Interviewer: The target is the flagellar protein FliJ from Alphaproteobacteria, possibly just one domain of it: MSDLKSLIRLRRWELDEKRRILMDLNQLAMRLEAEKKHVEDDMAREHEESADVMESSPTFGAYVASAIARRKSLESSISQVAERIETAAEELRESFRELKKYEVAQDSRDTEARMETLREENKLMDEIATEGHRRKG

The starting minibinder is: MTFEEFKEIVEEGKELLLEMFGASDKLIEIIDELLEEAVSKVEEIKDTLSDSEFLSYAAEFINRAFDAGKENRAEAEAAA

Predicted structure:
């Protein structure tokens, strides 16, 4: 009976795929957080420069407007990715629980099959021993 | 970019400048007038603006608010 083992292989492949998706989302979240921190650090550096240096920059307003917009966009993306991570993590946990159920069922079937084989072997060995005693004797 | 996002950017710009220069009642009033002017102007033409044009108007407000902050600080120091 190989249908259950084939199903287990399919479920394992599906589990591996869900794990890969979650890993990719975590990597994306890390990149977005790093980019947001970079924008925040740049803005903090410009704030610490003297007012005279900031005034002498012909692009101050453009820089600030663009930096604020970029930070807000990154915050939105991070929030969306966090929601996707939450969903992916739950799907992974469900996939793992389903795989576990099939593995337990297969183990139970293997155990029953082994016990039946042992019963047949013991019965055969008893028959051989009984016939051996009859003929020797 | 939407007009609502433009308003959020200029509001955050205002908060940044008040943090830089101090939030005196006089400076708040000046910056609020500049902000209202920028928002009113952009609202009239919002349907014609690209993202870069929205940012250009936000940048103009921030530059004007920065200049107002410097003038307000200089006046306060001279009066002391």
């Amino acid at each position: 009976m190989s249908d259950l083992k084939s199903l287990i292989r399919l479920r394992r492949w599906e589990l591996d795929e869900k794990r890969r998706i979650l890993m990719d989302l975590n990597q994306l979240a890390m990149r977005l957080e790093a980019e947001k921190k970079h924008v925040e650090d740049d803005m903090a550096r410009e704030h610490e420069e003297s007012a005279d240096v900031m005034e002498s920059s012909p692009t101050f307003g453009a820089y600030v407007a663009s930096a604020i917009a970029r930070r807000k966009s990154l915050e939105s993306s991070i929030s969306q990715v966090a929601e996707r991570i939450e969903t992916a993590a739950e799907e992974l946990r469900e996939s793992f629980r389903e795989l576990k159920k099939y593995e337990v069922a297969q183990d139970s079937r293997d155990t029953e099959a082994r016990m039946e084989t042992l019963r047949e072997e013991n019965k055969l060995m008893d028959e051989i021993a009984t016939e051996g005693h009859r003929r020797k004797g | 970019m939407t007009f609502e996002e433009f308003k959020e950017i200029v509001e955050e710009g205002k908060e940044l400048l008040l943090e830089m220069f101090g939030a005196s009642d006089k400076l708040i009033e000046i910056i609020d007038e500049l902000l209202e002017e920028a928002v009113s102007k952009v609202e009239e033409i919002k349907d014609t603006l690209s993202d870069s044009e929205f940012l250009s108007y936000a940048a103009e407000f921030i530059n004007r608010a920065f200049d107002a902050g410097k003038e307000n600080r200089a006046e306060a120091e001279a009066a002391a």

Designer: Every structure and binding outcome here comes from a model, not from a measurement.

Interviewer: If E12Q goes into the binder's first helix, is the predicted complex more or less stable?

Designer: Less stable. Glu12 forms salt bridges with the target's Arg71 and Lys72. Gln12 still touches Ile68 and hydrogen-bonds to Arg71, but loses Lys72. A neutral amide seems a poor substitute for an acid beside this positive patch.

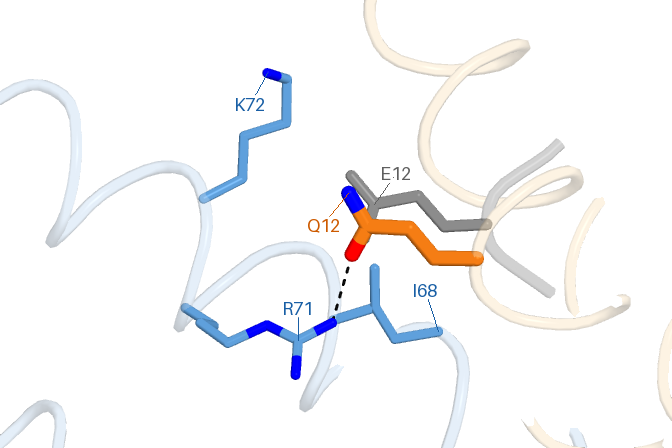
E12Q near the target's Ile68, Arg71 and Lys72, with the old side chain gray, the new one orange and target residues blue. Each close-up shows one of several predicted models, with close polar atoms joined by dashes; only those that persist from model to model count as bonds in the text.

Interviewer: True or false: with M20T, also in helix 1, predicted binding falls below that of the parent, our best design so far.

Designer: True. Met20 rests against the target's His47. Thr20 keeps that contact and adds a hydrogen bond, but the binder's Leu16 loses the target's Val64. The bond probably can't make up for losing methionine's long, nonpolar chain.

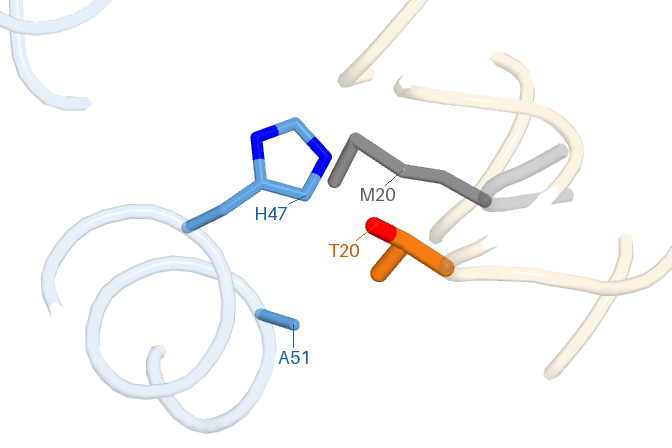
M20T beside the target's His47 and Ala51.

Interviewer: Rank L55Y, in helix 3, against the parent. Which is expected to bind more strongly?

Designer: The parent. Leu55 touches the target's Ala65, and Tyr55 reaches Ser66 as well. Elsewhere, the binder's Leu17 meets the target's Phe60, and its Arg73 bonds to the backbone of Ala51. These gains don't explain the decline.

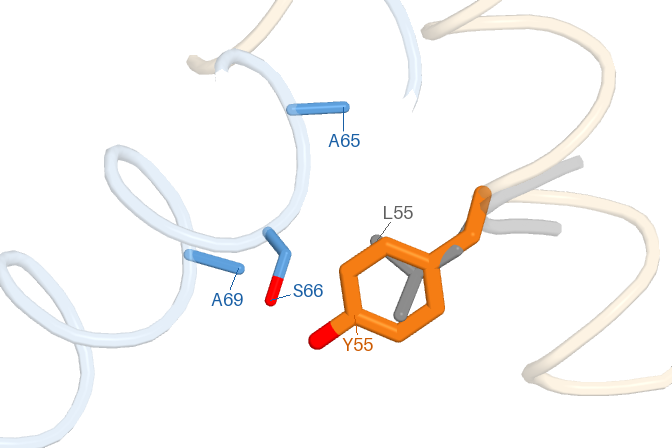
L55Y with the target's Ala65, Ser66 and Ala69.

Interviewer: Would N63Q, in helix 3, make the modelled complex more or less stable?

Designer: More stable, so this becomes the parent. Asn63 hydrogen-bonds to the backbone of the target's Gly61. Gln63 bonds to the backbone at Ser57, Phe60 and Gly61, and nestles against Pro58 and Gly61. The extra methylene apparently lets the amide reach where a target loop turns into a helix.

Other contacts shift too. The binder's Leu17 gains Phe60, its Leu55 gains Ser66 and its Ala59 loses Gly61. Its Leu16 gives up Val64 but gains a backbone hydrogen bond with the target's His47.

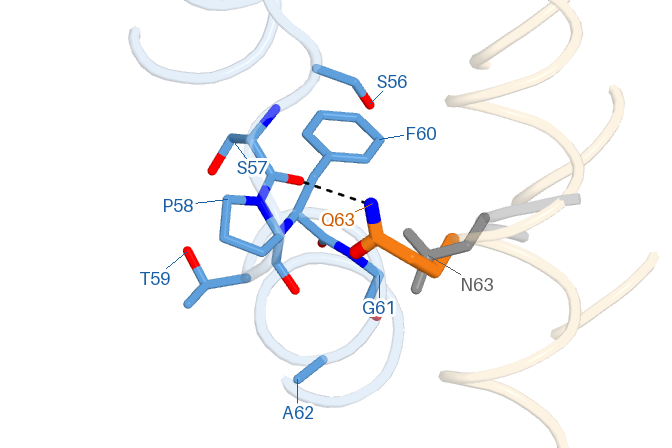
N63Q beside the target's stretch from Ser56 to Ala62.

Interviewer: True or false: E15Q, in helix 1, weakens predicted binding.

Designer: False; it looks just as good, and the parent stays. Neither Glu15 nor Gln15 makes lasting contact with the target, which is probably why this charge is dispensable.

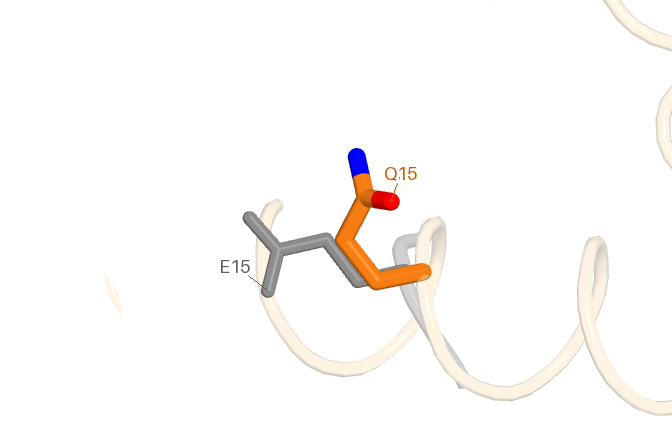
E15Q, with no target residue close enough to be drawn.

Interviewer: Which should bind more strongly in the model, K70I in helix 3 or the parent?

Designer: Neither, so Lys70 stays. It hydrogen-bonds to the target's backbone at Ser50 and Val53 and touches Ser56, whereas Ile70 simply leans on Glu55. The binder's Leu16 also trades its His47 bond for contact with Val64. The lysine's bonds appear replaceable.

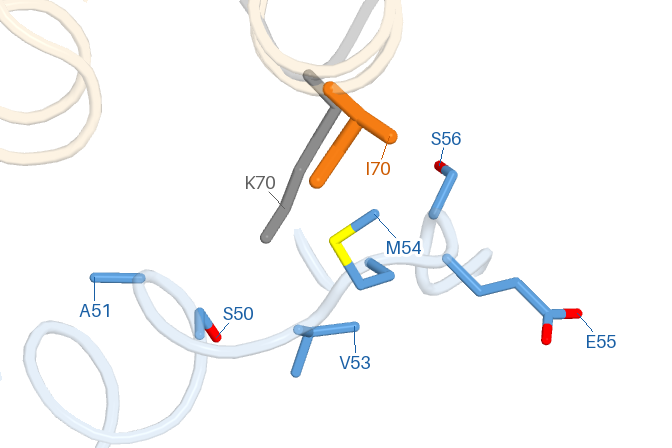
K70I near the target's Ser50, Val53, Glu55 and Ser56.

Interviewer: With A59I in helix 3, is the computed complex more or less stable?

Designer: Far less stable. Ala59 sits against the target's Ala62. Ile59 adds Gly61 and Ala65, but the binder loses its Leu16 bond to His47, its Met20 contact with Ala51 and its Leu55 contact with Ser66. I infer that the branched side chain wedges closely fitting helices apart.

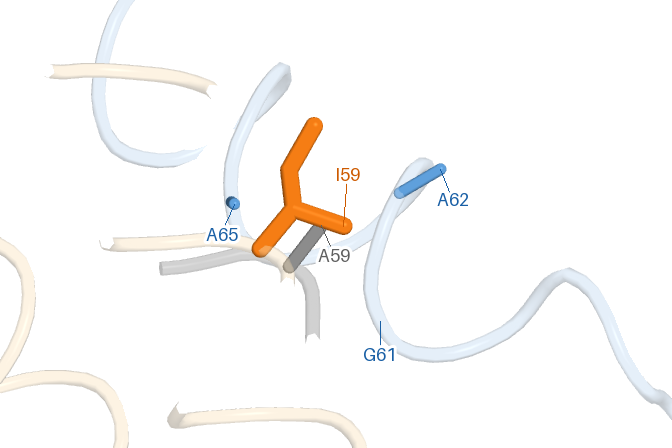
A59I facing the target's Gly61, Ala62 and Ala65.

Interviewer: True or false: with I62S in helix 3, the binder is predicted to hold less well.

Designer: True. Ile62 covers the target's Phe60, Gly61, Val64 and Ala65, while Ser62 reaches only Gly61. The binder's Leu16, Leu17 and Leu55 lose contacts too, though its Ile9 gains Lys72. A small polar group likely leaves this hydrophobic patch unfilled.

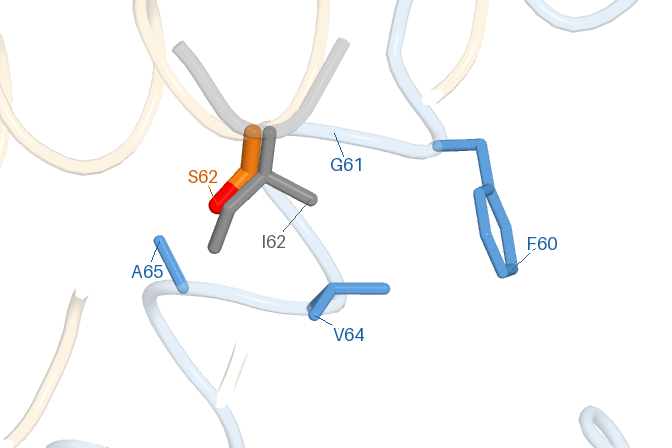
I62S with the target's Phe60, Gly61, Val64 and Ala65.

Interviewer: How does Q63D rank against the parent for predicted binding?

Designer: The parent is far stronger. With Asp63, the model finds no reliable placement for the binder, so there are no new contacts to compare. Aspartate is shorter than glutamine, charged and unable to donate hydrogen bonds, any of which could spoil the fit to the target's backbone around Ser57 and Gly61.

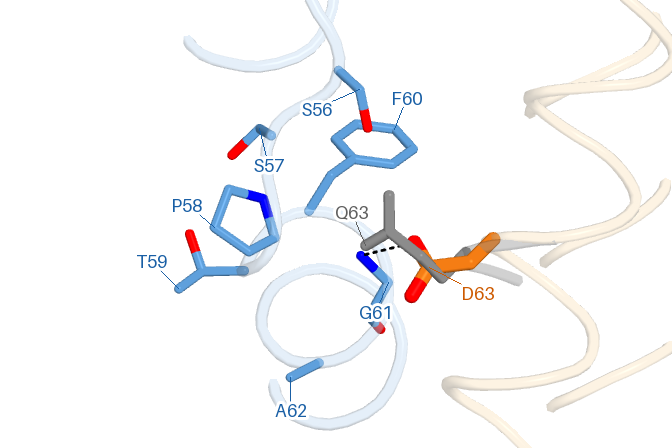
Q63D and the target's stretch from Ser56 to Ala62.

Interviewer: Does F66V, in helix 3, raise or lower the complex's modelled stability?

Designer: It lowers it. Phe66 spans the target's Ser50, Ser56, Ser57 and Phe60, and Val66 retains only Phe60. The binder makes new contacts with Met54 and Glu55, but loses others with His47, Ala51 and Phe60. Valine seems too small to replace the broad ring.

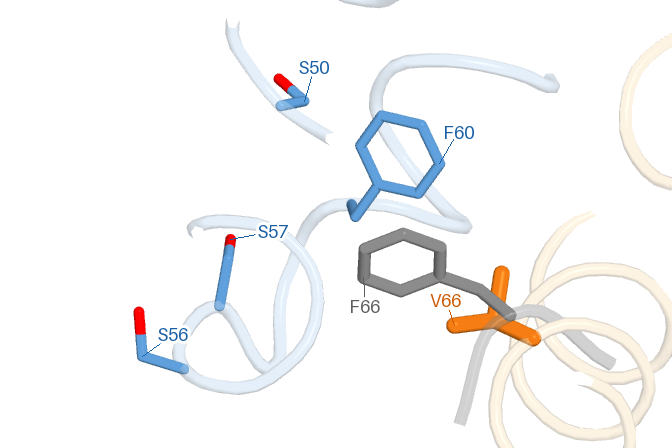
F66V among the target's Ser50, Ser56, Ser57 and Phe60.

Interviewer: True or false: A59S costs the binder some predicted affinity.

Designer: False; it comes out about level, and we keep Ala59. Ser59 touches the target's Ala62 just as alanine does. A hydroxyl is apparently small enough to fit.

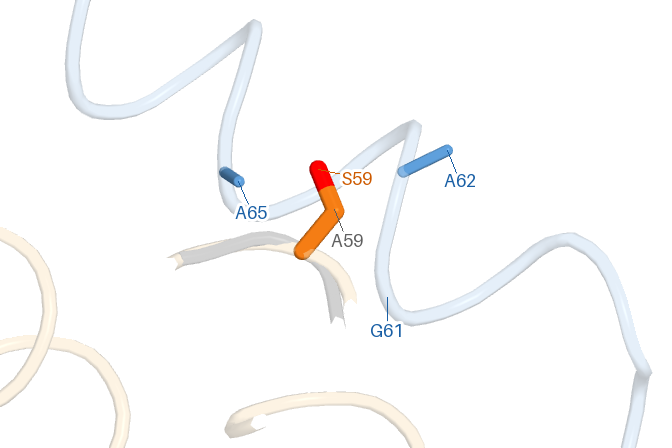
A59S facing the target's Gly61, Ala62 and Ala65.

Interviewer: Between I9E in helix 1 and the parent, which is the stronger predicted binder?

Designer: The parent. Ile9 lies against the target's Ile68 and Ala69. With Glu9 the binder docks differently, forming a salt bridge with Arg11 and a hydrogen bond with Tyr102 of the target. A charge presumably suits the original nonpolar spot poorly.

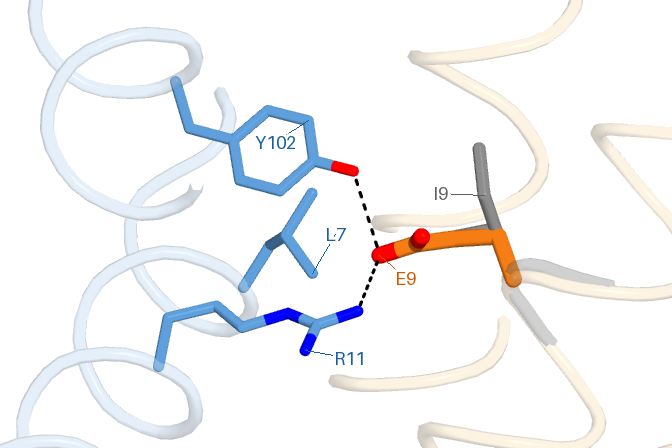
I9E near the target's Leu7, Arg11 and Tyr102, with the old binder laid onto the new pose.

Interviewer: If L17I goes into helix 1, is the predicted complex more or less stable?

Designer: About equally stable, so the parent stands. Both side chains touch the target's Phe60, and either hydrophobic shape seems to serve. The binder's Leu16 bond to His47 and Lys70 contact with Ser56 disappear without evident cost.

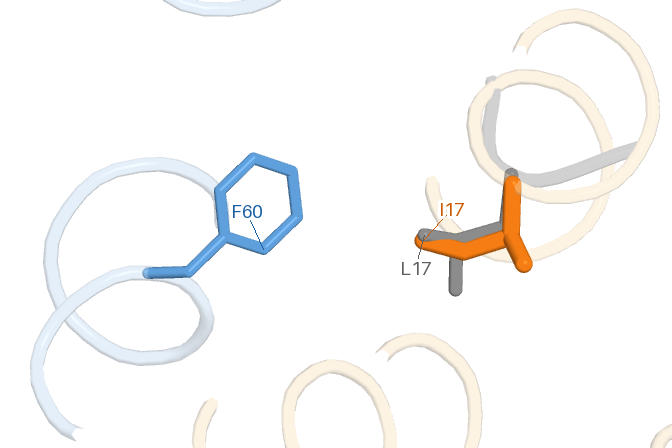
L17I beside the target's Phe60.

Interviewer: True or false: A59K is expected to bind less well than the parent.

Designer: True. Lys59 touches the target's Ala65 instead of Ala62. The binder's Ile9 gains Lys72, but the same contacts vanish as with A59I. Bulk again seems to be the trouble, and lysine's flexibility may explain why it suffers less than isoleucine.

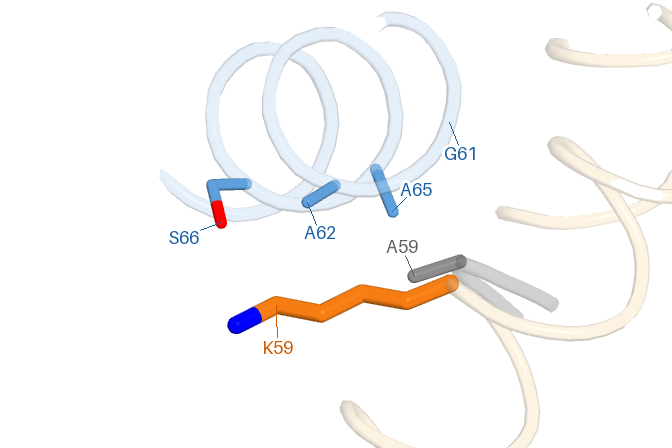
A59K near the target's Gly61, Ala62, Ala65 and Ser66.

Interviewer: Rank I62L against the parent for predicted binding strength.

Designer: They look equivalent, and Ile62 stays. Leu62 holds on to the target's Gly61, Val64 and Ala65 but misses Phe60, and the binder's Glu8 no longer rests against Lys72. Taken with the serine result, this suggests that hydrophobic bulk matters more here than exact branching.

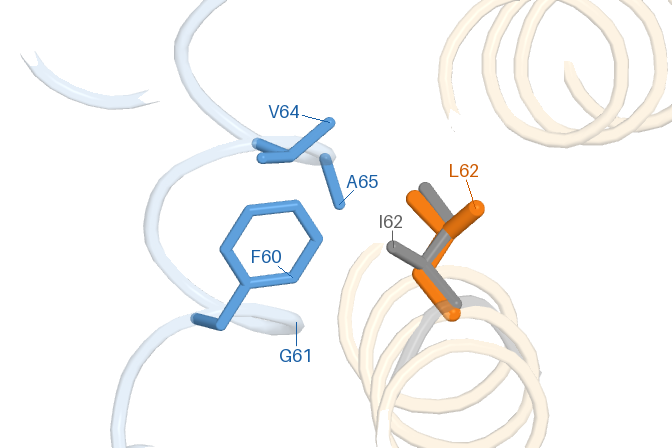
I62L with the target's Phe60, Gly61, Val64 and Ala65.

Interviewer: What does Q63H do to the complex's computed stability?

Designer: It lowers it sharply. The binder adopts another pose, with His63 hydrogen-bonding to the target's His47 and touching Ser50 and Phe60. Glutamine's bonds to the target backbone are gone, and a rigid ring probably can't reproduce their geometry.

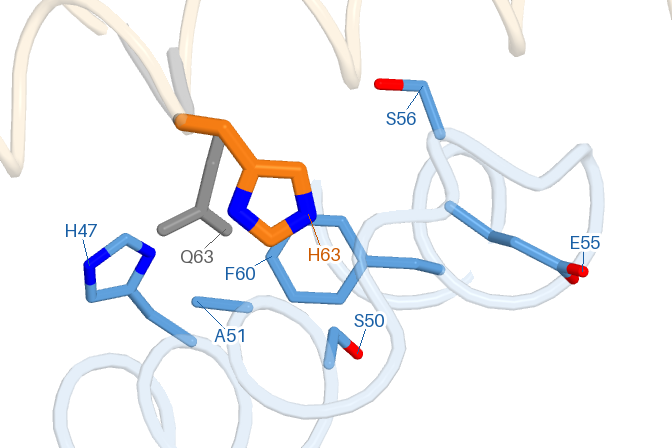
Q63H near the target's His47, Ser50 and Phe60, with the old binder laid onto the new pose.

Interviewer: True or false: I9V leaves the binder with weaker predicted binding.

Designer: False; it does about as well, and the parent is unchanged. Val9 loses the target's Ala69 but keeps Ile68. Unlike glutamate it remains nonpolar, which appears to be enough.

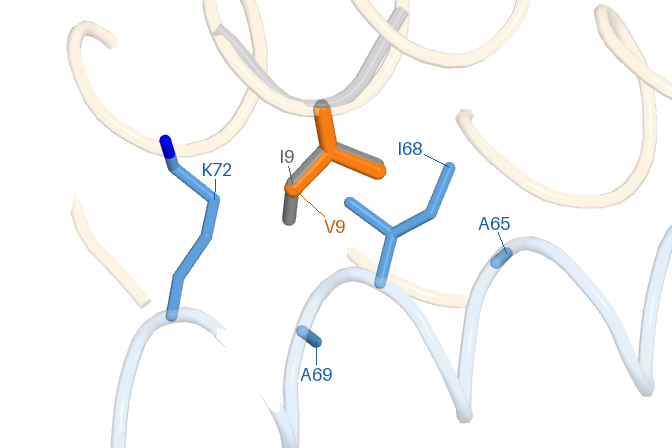
I9V near the target's Ala65, Ile68, Ala69 and Lys72.

Interviewer: A59F or the parent: which does the model expect to bind more strongly?

Designer: The parent, by a wide margin. Where Ala59 meets the target's Ala62, there is probably no room for a ring. The binder moves elsewhere, leaving Phe59 against the target's Arg97, Lys100 and Lys101.

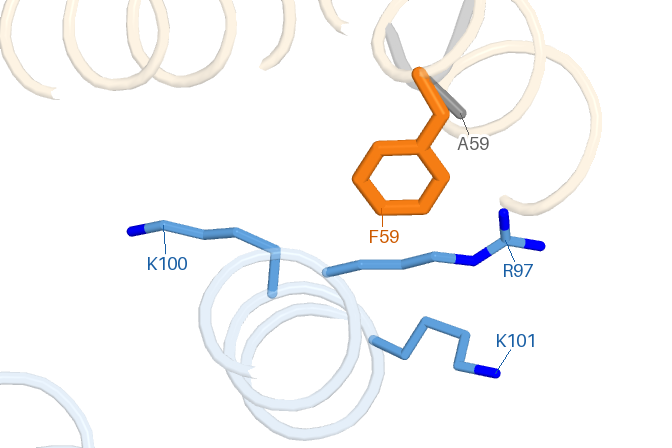
A59F near the target's Arg97, Lys100 and Lys101, with the old binder laid onto the new pose.

Interviewer: With L16R in helix 1, is the modelled complex more or less stable?

Designer: More stable, and the edit is kept. Leu16 touches the target's His47 and makes a backbone hydrogen bond with it, whereas Arg16 lies against Met43. The binder's Ile9 gains Lys72, while its Glu8 loses close packing there and its Phe66 loses Ser57. Arginine's long chain may help it reach Met43, but it also comes near the target's Arg71, a like charge, so the contacts don't fully explain this step.

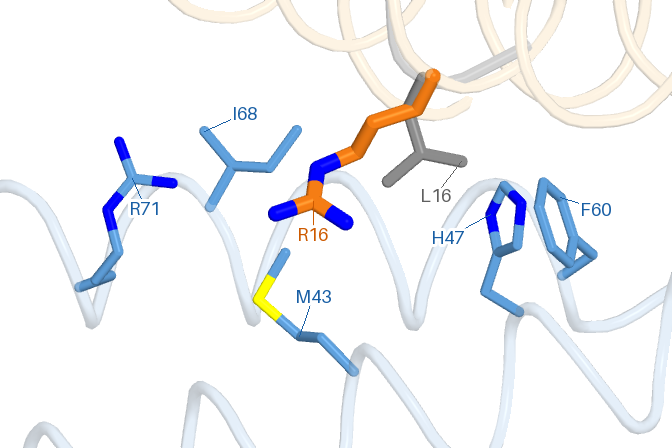
L16R among the target's Met43, His47, Phe60, Ile68 and Arg71.

Interviewer: Which design comes out best overall?

Designer: The one carrying N63Q and L16R. It is predicted to bind far better than the start, with a confidently modelled interface: MTFEEFKEIVEEGKERLLEMFGASDKLIEIIDELLEEAVSKVEEIKDTLSDSEFLSYAAEFIQRAFDAGKENRAEAEAAA

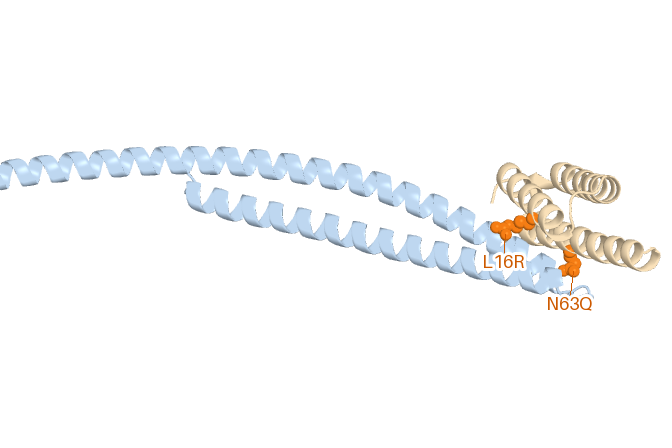
The whole final complex, with the target pale blue, the binder pale orange and the side chains that differ from the start as orange spheres.

Interviewer: So what does this target want from a binder?

Designer: The predictions favor helices 1 and 3 lying close against the target between Met43 and Lys72. Helix 3 needs glutamine at position 63 to bond with the target's backbone, and alanine or serine at 59, opposite Ala62. Isoleucine or leucine at 62 covers the patch around Val64, and Phe66 spans Ser50 to Phe60.

In helix 1, they favor isoleucine or valine at 9 against the target's Ile68, glutamate at 12 beside Arg71, arginine at 16 near Met43 and methionine at 20 against His47. Binder positions 15, 17 and 70 tolerate the substitutions tried.

The predictions argue against bulk at binder position 59, aspartate or histidine at 63, tyrosine at 55, an acid at 9, removing the charge at 12, and shrinking 20, 62 or 66. Extra contacts don't guarantee better predicted binding, and a close fit appears to matter more.